The site on the YugN-like family protein from Thermobacillus posed a problem of polar recognition. Acidic side chains were spread over a helix, a strand and a loop, with small patches of nonpolar surface between them. Carboxylates are costly to remove from water, so a binder covering such a surface has to offer them hydrogen bonds or countercharges while also fitting its shape.

Target sequence: MIIEQSGLNGMTSDLAHLDESAEKLGFVRWQWEYNRATYDLKLEDRSNGDEYFLRISTRAVEGKLESPDAILSIESVYIGKATFPHGLDYESPIPEPILNTAKQRLNELKTLLS

Starting binder, a nanobody (VHH) of 121 residues: QVQLQESGGGLVQPGGSLRLSCAASGRTSSSYRMSWFRQAPGKEREFVAVASRISGKTFYADSVQGRFTVSRDDAKNTVYLQMNSLKPEDTAVYYCAILRINRRGIVERYWGQGTQVTVSS

In silico complex, binder last:
């Protein structure tokens, strides 16, 4: 599921500030290309043990991702159901409590980055 | 606007120490991050250190880790760079930088004038 109205798309931050702000909210950064990284937040449905990942996709627009001075742009925000072993299912419904928690975390991140 | 004034550069022997200062004036806010960069002759400007205004956490380039220490005096809007165990390869113009987020959420970088550090026998 794409979260199109997150208010984060197109915002930029230096890597150090984005890492710190995202970590404060429980996100973990994953780097899988020289110029792309995602910030992932695991959300658990305690009623059945299902796991969801809120994913913020970023691209370096200045500098290198190994340096805290890199400038990253937020490109998109997704939420999906975790699948074995490492996939995300974007087609399964997102429970309303999970989606509400995700949106709250996104608003908090926007505030920290502003 | 924001203005940056760097000081504390000079000539020092290898193994010596210097302390750089950067004072910010004008509009300062929690959105600004104060950092140090340097540019050696014939090289591109490179990141050195940053202090987070939010958490107080610090980050360093690998080449200076364990030798340089960044600190802040928030009452004076000043950031410091303590440089110890200086090496000839640390010779550069050292720049203070501020990061500002505009109303569109886009980071803009502002530079000071620089201060020369020379490490030589």
């Amino acid at each position: 599921m794409i979260i199109e109205q997150s208010g984060l798309n197109g915002m930029t931050s230096d890597l150090a500030h984005l890492d710190e702000s995202a970590e404060k909210l429980g996100f973990v950064r994953w780097q899988w290309e020289y110029n792309r990284a995602t910030y992932d937040l695991k959300l658990e449905d305690r009623s059945n043990g299902d796991e969801y990942f809120l994913r913020i996709s970023t691209r370096a627009v200045e500098g290198k991702l190994e340096s805290p001075d890199a400038i990253l742009s937020i490109e998109s925000v997704y939420i999906g159901k975790a699948t074995f072993p490492h996939g995300l299912d974007y087609e399964s419904p997102i429970p309303e409590p999970i989606l509400n928690t995700a949106k709250q975390r996104l608003n908090e991140l926007k505030t920290l980055l502003s | 606007q924001v203005q940056l004034q760097e000081s504390g550069g000079g000539l020092v022997q290898p193994g010596g120490s210097l302390r750089l200062s950067c004072a910010a004036s004008g509009r300062t806010s929690s959105s600004y991050r104060m950092s140090w960069f340097r540019q050696a002759p014939g090289k591109e400007r490179e990141f050195v250190a940053v202090a987070s205004r939010i958490s107080g956490k610090t980050f360093y380039a690998d080449s200076v880790q364990g030798r340089f220490t960044v600190s802040r005096d928030d009452a004076k809007n000043t950031v410091y760079l303590q440089m110890n165990s200086l090496k000839p390869e640390d010779t550069a113009v050292y720049y203070c930088a501020i990061l500002r987020i505009n109303r569109r959420g886009i980071v803009e970088r502002y530079w000071g004038q620089g201060t020369q550090v020379t490490v030589s026998s």

All structures and outcomes described here were computed, with each design judged on its predicted interface and none measured in an assay. Residues were numbered sequentially along each chain, without an antibody numbering scheme. Substitutions were always in the binder, and each mutant was compared with its parent, the best design up to that point.

In the starting model, CDR2 faced the target helix bearing A16, H17 and E20, while CDR3 ran along the target strand at T12 and S13. Binder R33 in CDR1 formed a salt bridge with target D14, and framework residues F37 and F47 covered the target loop around P68 and D69.

The first mutant, I101E with V107H in CDR3, came out far behind in the prediction. In the parent, I101 rested against target S114, and V107 lay on target S13 while its backbone hydrogen-bonded to T12. The mutant could not be placed on the target with confidence. A new carboxylate beside an acidic surface and a polar ring in place of a compact valine were both plausible liabilities, but their effects could not be separated.

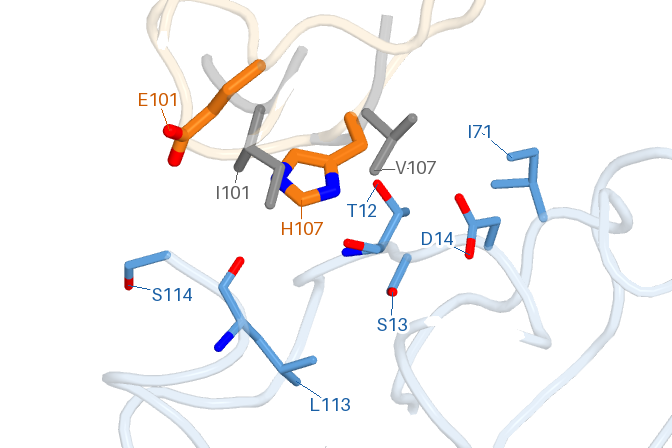
V107H and I101E near target T12, S13, D14 and S114, with old side chains in gray, new ones in orange and target residues in blue. Throughout, dashed lines are the polar contacts of just the one model drawn; a bond that most other predictions lack is treated as absent in the text.

Combining I54L in CDR2 with V107P in CDR3 also left the design far behind, without a reliable pose. I54 had touched target H17, and leucine changed its branching but not its size. Proline was the more drastic substitution, since it lacks an amide hydrogen and restricts the backbone, here at a residue whose main chain bonded to target T12. This pair alone could not establish the cause.

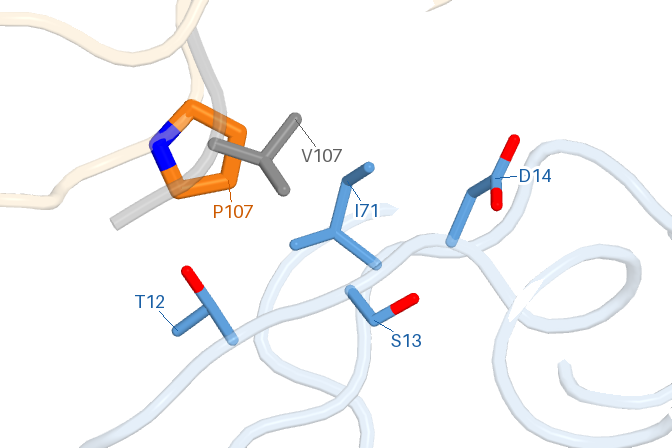
V107P with target T12, S13, D14 and I71.

S52R in CDR2 together with G105I in CDR3 came out far behind. S52 had hydrogen-bonded to target E20, and G105 had paired backbone to backbone with target T12; the mutant had no dependable placement. Although arginine complements glutamate in charge, it may have been too long for a space occupied by serine. Isoleucine could equally have disturbed a loop conformation that relied on glycine.

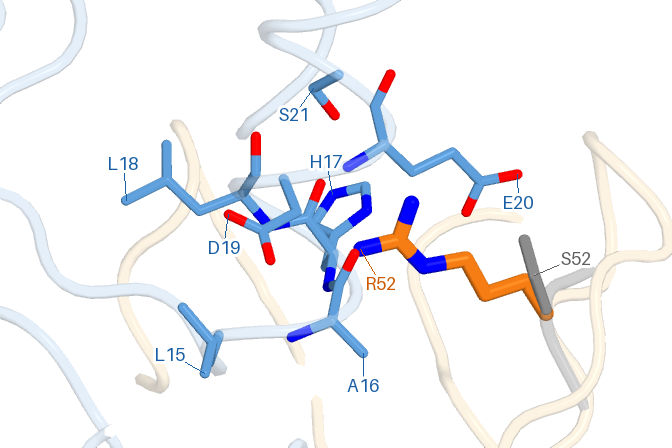
S52R, laid onto the parent's pose, beside target A16, H17, E20 and neighboring residues.

The single CDR2 substitution K57R came out level with the parent. The lysine had only grazed target E20 and E23, whereas the arginine lay against E20 and formed a salt bridge with it. The added contact brought no clear predicted benefit, perhaps because an exposed ion pair does little more than repay the water it displaces. The parent was retained.

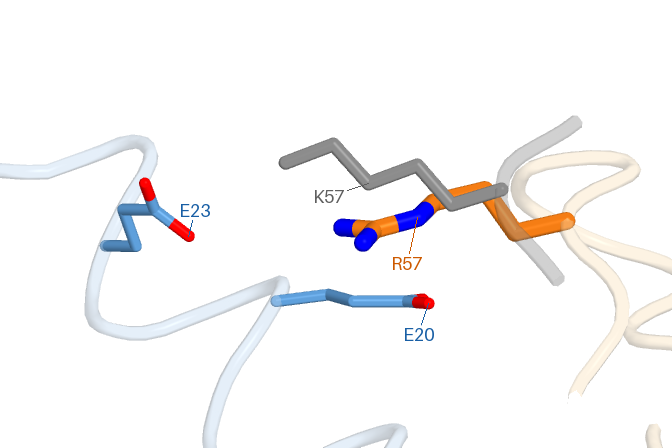
K57R with target E20 and E23.

When K57R was joined by F59Y, also in CDR2, the mutant came out ahead. Y59 preserved the phenylalanine's contacts with target A16 and P68 and added packing and a hydrogen bond to E20. R57 still leaned on E20, but its salt bridge was now with target E23. Because K57R alone had been neutral, the gain probably came from the tyrosine hydroxyl, alone or in concert with the arginine. Both substitutions were carried forward.

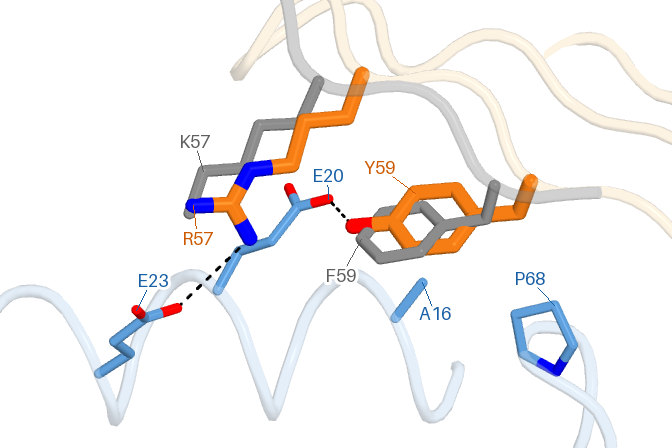
F59Y and K57R with target A16, E20, E23 and P68.

R57Y in CDR2 and I106K in CDR3 put the next mutant far behind, and its position on the target was uncertain. Tyrosine removed the charge that had paired with target E23, while lysine introduced a charge where I106 had merely brushed target G10 and T12. Either the lost ion pair or a change in the CDR3 conformation might have been responsible.

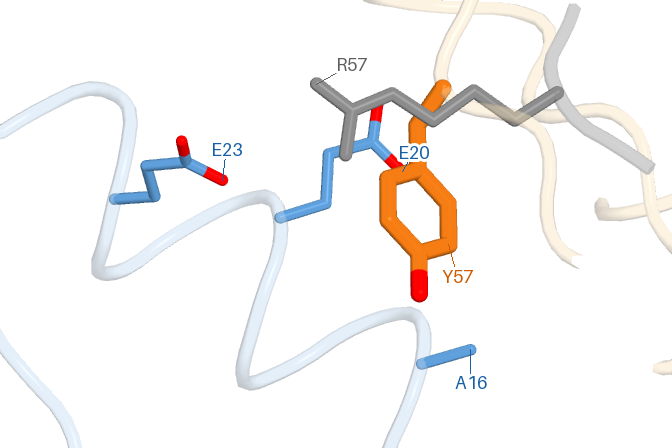
R57Y with target A16, E20 and E23.

The CDR3 pair L99F and V107Y came out far behind as well. L99 had sat against target D14, and V107 against the adjoining stretch of strand at T12 and S13. No trustworthy pose emerged with aromatic rings at both positions. Crowding that pushed the loop away from the strand was a reasonable explanation, although neither ring was tested alone.

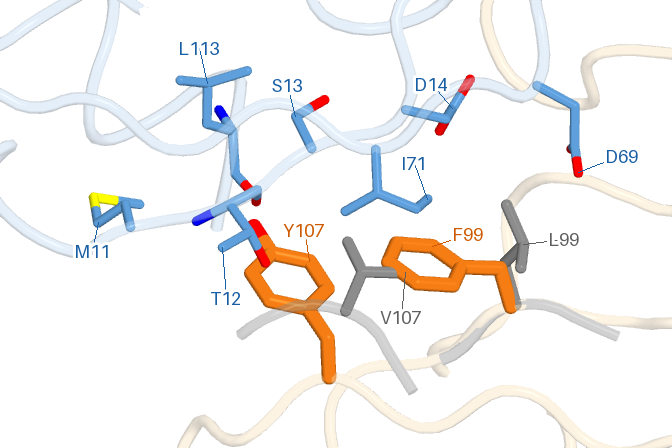
V107Y and L99F, laid onto the parent's pose, near target T12, S13, D14, D69 and I71.

With S35A in CDR1 and S52L in CDR2, the design fell far behind in the prediction. In this parent the serines made only marginal contact, S35 with target D69 and S52 with target E20, so lost contacts hardly explained why the mutant lacked a settled pose. Both substitutions removed a hydroxyl near a carboxylate, and leucine, like arginine before it, may have been too large for position 52.

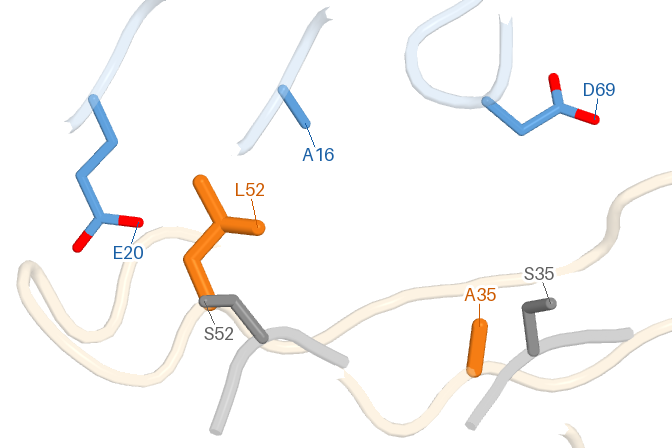
S52L and S35A with target A16, E20 and D69.

S31N in CDR1, paired with E108K in CDR3, came out ahead. S31 had made no consistent target contact and N31 only just reached target S114, while position 108 had no stable contact before or after. Elsewhere, binder V107 gained packing against target I71, but binder Y32 lost its hydrogen bond to target D14 and its contact with H17, and binder R33 lost contact with target A16. These shifts did not clearly account for the gain. Replacing an acid with a base may have suited the acidic target at longer range, but neither substitution was isolated. Both entered the parent.

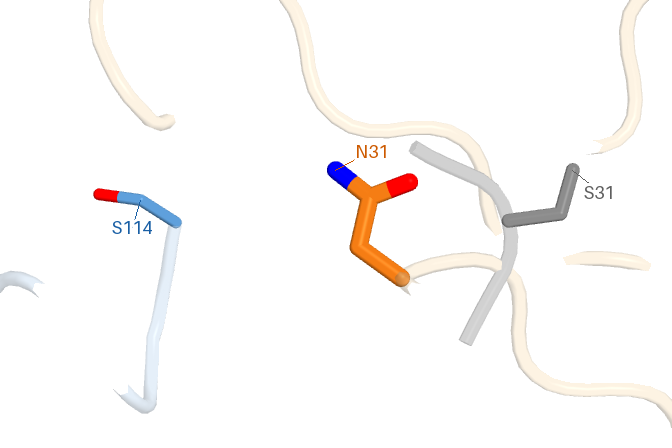
S31N near target S114, with the old binder laid onto the new pose.

R104Y, alone in CDR3, came out far behind. The arginine had made only glancing contact with target M11, and the tyrosine made no persistent contact, so the direct interactions did not explain so large a loss. R104 may have contributed through its positive charge or by supporting the shape of the loop.

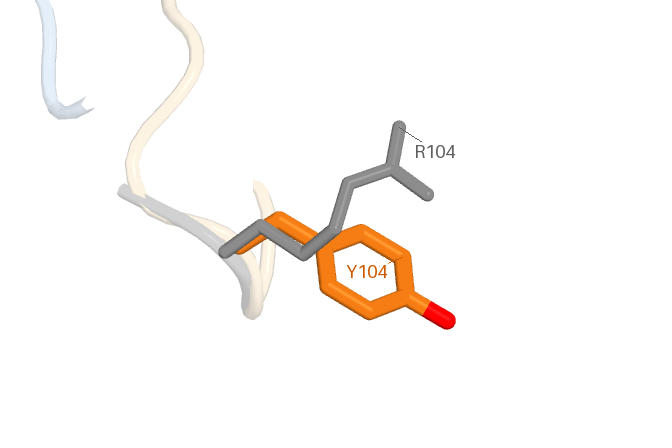
R104Y, with no target residue close enough to be drawn.

Tested by itself, I54L in CDR2 came out ahead and was kept. The isoleucine had contacted target H17 and S21, and the leucine held both while extending to E20. Moving the branch point farther from the backbone apparently let the same volume fit the helix better. The result also pointed to V107P as the likelier problem in the earlier pair, although the parent had since changed.

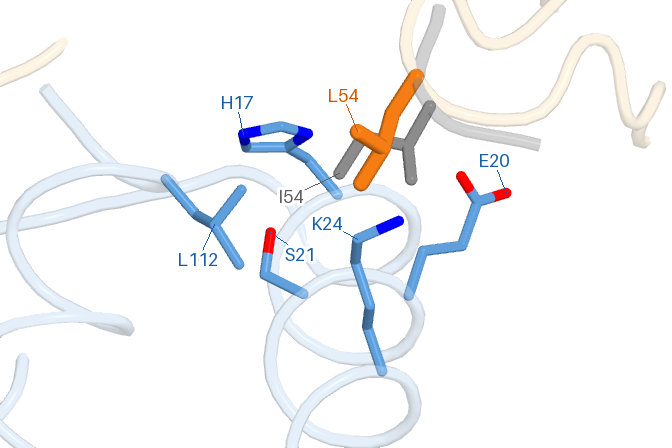
I54L with target H17, E20, S21, K24 and L112.

The reversion N31S in CDR1, combined with Y59K in CDR2, finished far behind and could not be confidently positioned. In the current parent, N31 lay against target S114 and hydrogen-bonded to its backbone, while Y59 covered target A16, E20 and P68 and hydrogen-bonded to E20. Lysine could in principle pair with E20 but offered no flat ring for the alanine and proline, and the shorter serine may not have reached S114. The share of each was unknown.

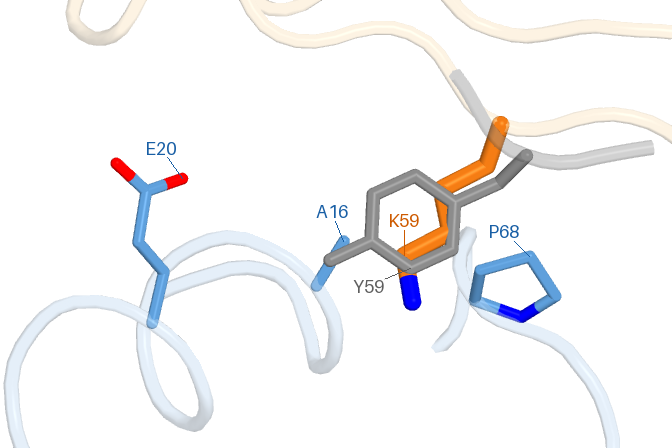
Y59K with target A16, E20 and P68.

Y59F on its own came out behind the parent. The CDR2 ring still touched target A16 and P68, but its packing and hydrogen bond with E20 disappeared, and binder L54 lost contact with target H17. Since only the hydroxyl had been removed, this supported the inference that it helped to seat CDR2 on the helix.

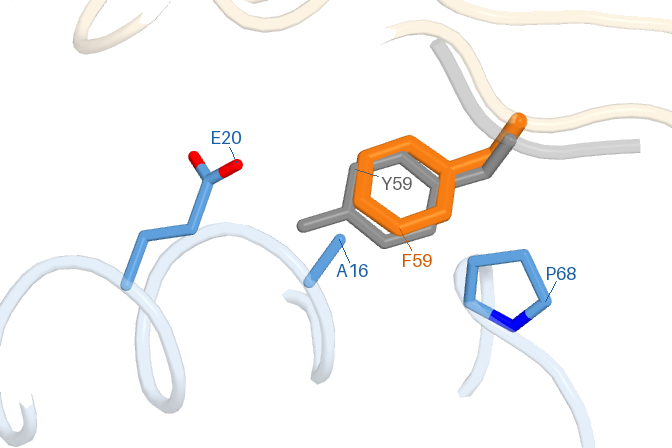
Y59F with target A16, E20 and P68.

A double CDR2 mutant, R57L with Y59M, came out far behind, with no well-defined pose. Leucine could not replace the salt bridge from R57 to target E23, and methionine had neither the ring that had covered target A16 and P68 nor the hydroxyl that had bonded to E20. Purely nonpolar side chains probably suited these glutamates poorly, though the two effects were confounded.

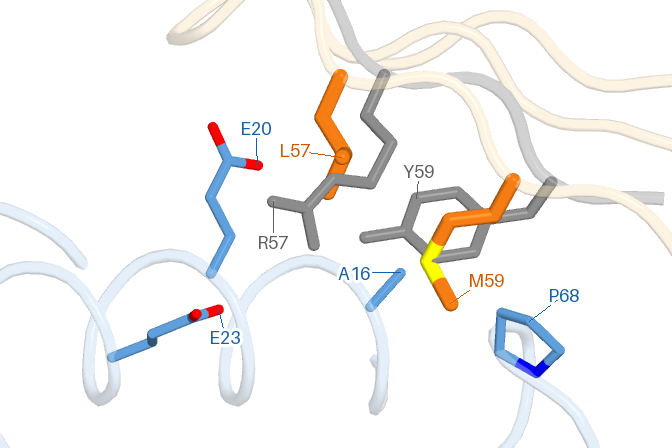
Y59M and R57L with target A16, E20, E23 and P68.

Y59F in CDR2 accompanied by I101V in CDR3 came out about even with the parent, which stayed in place. F59 again lacked the interactions with target E20, and binder L54 again lost target H17. V101 touched target S114 just as the isoleucine had. Given that Y59F alone had fallen behind, the valine appeared to offset the loss, for reasons the contacts did not reveal.

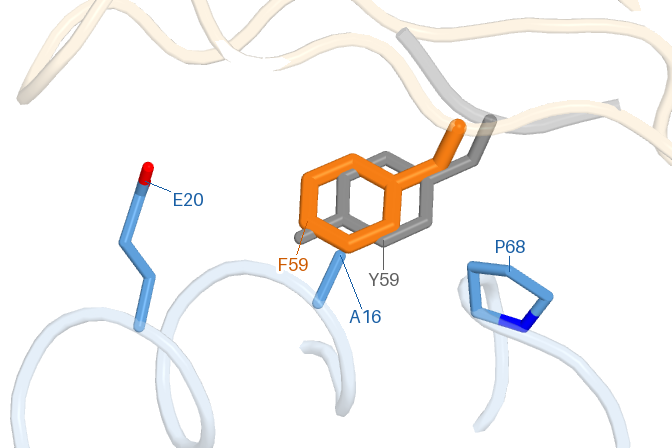
Y59F, from the mutant also carrying I101V, with target A16, E20 and P68.

Pairing Y59F with V107P in CDR3 instead left the mutant far behind. Besides removing the hydroxyl that bonded to target E20, it replaced a valine that nestled against target T12, S13 and I71 and made a backbone hydrogen bond to T12. No credible pose remained. Y59F alone had cost less and preserved the pose, so the proline probably caused the additional damage by disrupting the pairing with the strand.

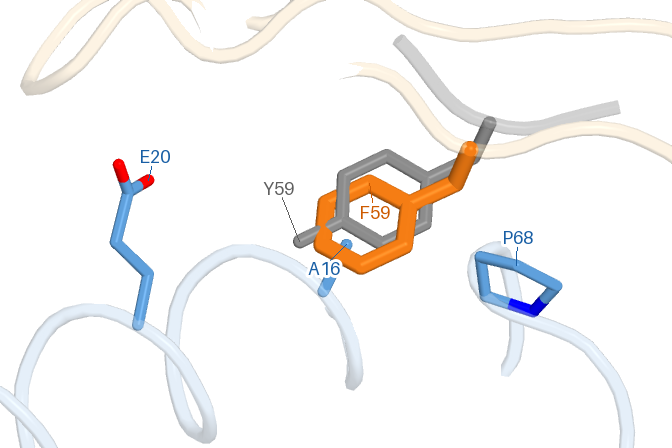
Y59F, from the mutant also carrying V107P, with target A16, E20 and P68.

I101V alone came out ahead and was carried forward. The shorter CDR3 side chain maintained its contact with target S114, and binder N31 gained a hydrogen bond to the backbone of target L112. Trimming one methylene may have allowed CDR1 to settle closer to the end of the target helix.

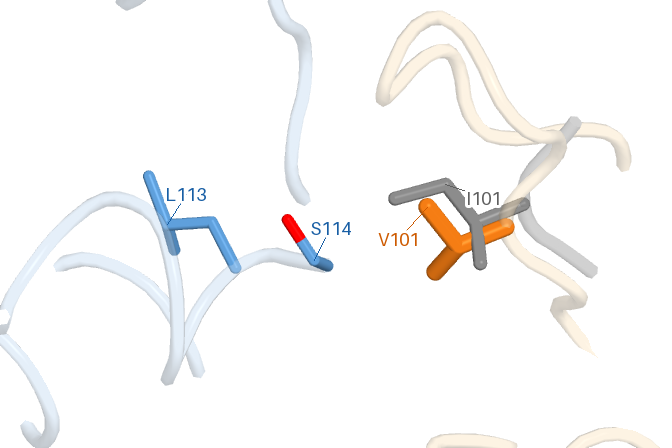
I101V with target L113 and S114.

This mutant was the best design overall. It carried S31N, I54L, K57R, F59Y, I101V and E108K, came out far ahead of the starting nanobody in the prediction, and had a confidently modelled interface.

Final binder sequence: QVQLQESGGGLVQPGGSLRLSCAASGRTSSNYRMSWFRQAPGKEREFVAVASRLSGRTYYADSVQGRFTVSRDDAKNTVYLQMNSLKPEDTAVYYCAILRVNRRGIVKRYWGQGTQVTVSS

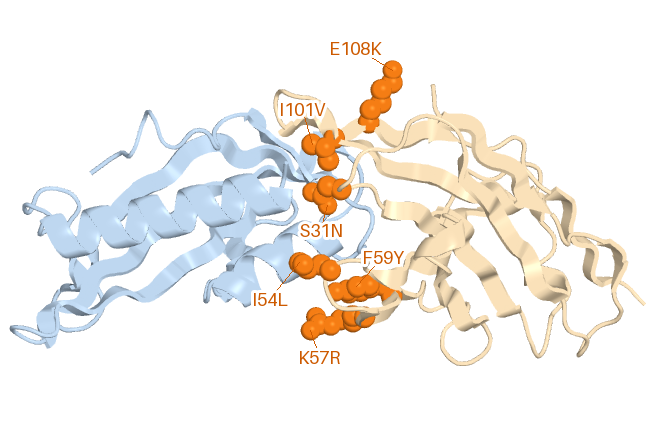
The whole final complex, with the target in pale blue, the binder in pale orange and side chains that differ from the start as orange spheres.

For this target, the predictions favored a binder that met the acidic helix with polar groups and close-fitting hydrocarbon together. Binder S52, S55 and Y59 supplied hydroxyls to target E20, the Y59 ring covered target A16 and P68, and leucine at 54 fitted against target H17, E20 and S21. R57 paired with target E23, though arginine alone had offered no advantage over lysine. Along the target strand, the favored designs kept G105 and V107 for backbone bonding to T12, with modest aliphatic side chains at 99 and 107 against target I71. At target L112 and S114 they had an amide at binder position 31, with a small valine at 101 beside S114. The contacts of binder R33 with target D14, and of binder F37, F47 and R109 with the target loop at D69, were present in both the starting and final designs but were never tested by substitution.

The predictions argued most directly against removing the Y59 hydroxyl or exchanging R104 for tyrosine, and by inference against proline at 107. Evidence from paired substitutions further cautioned against larger residues at 52, 99, 105 and 107, an acid at 101, and loss of the positive charge at 57 or the aromatic ring at 59.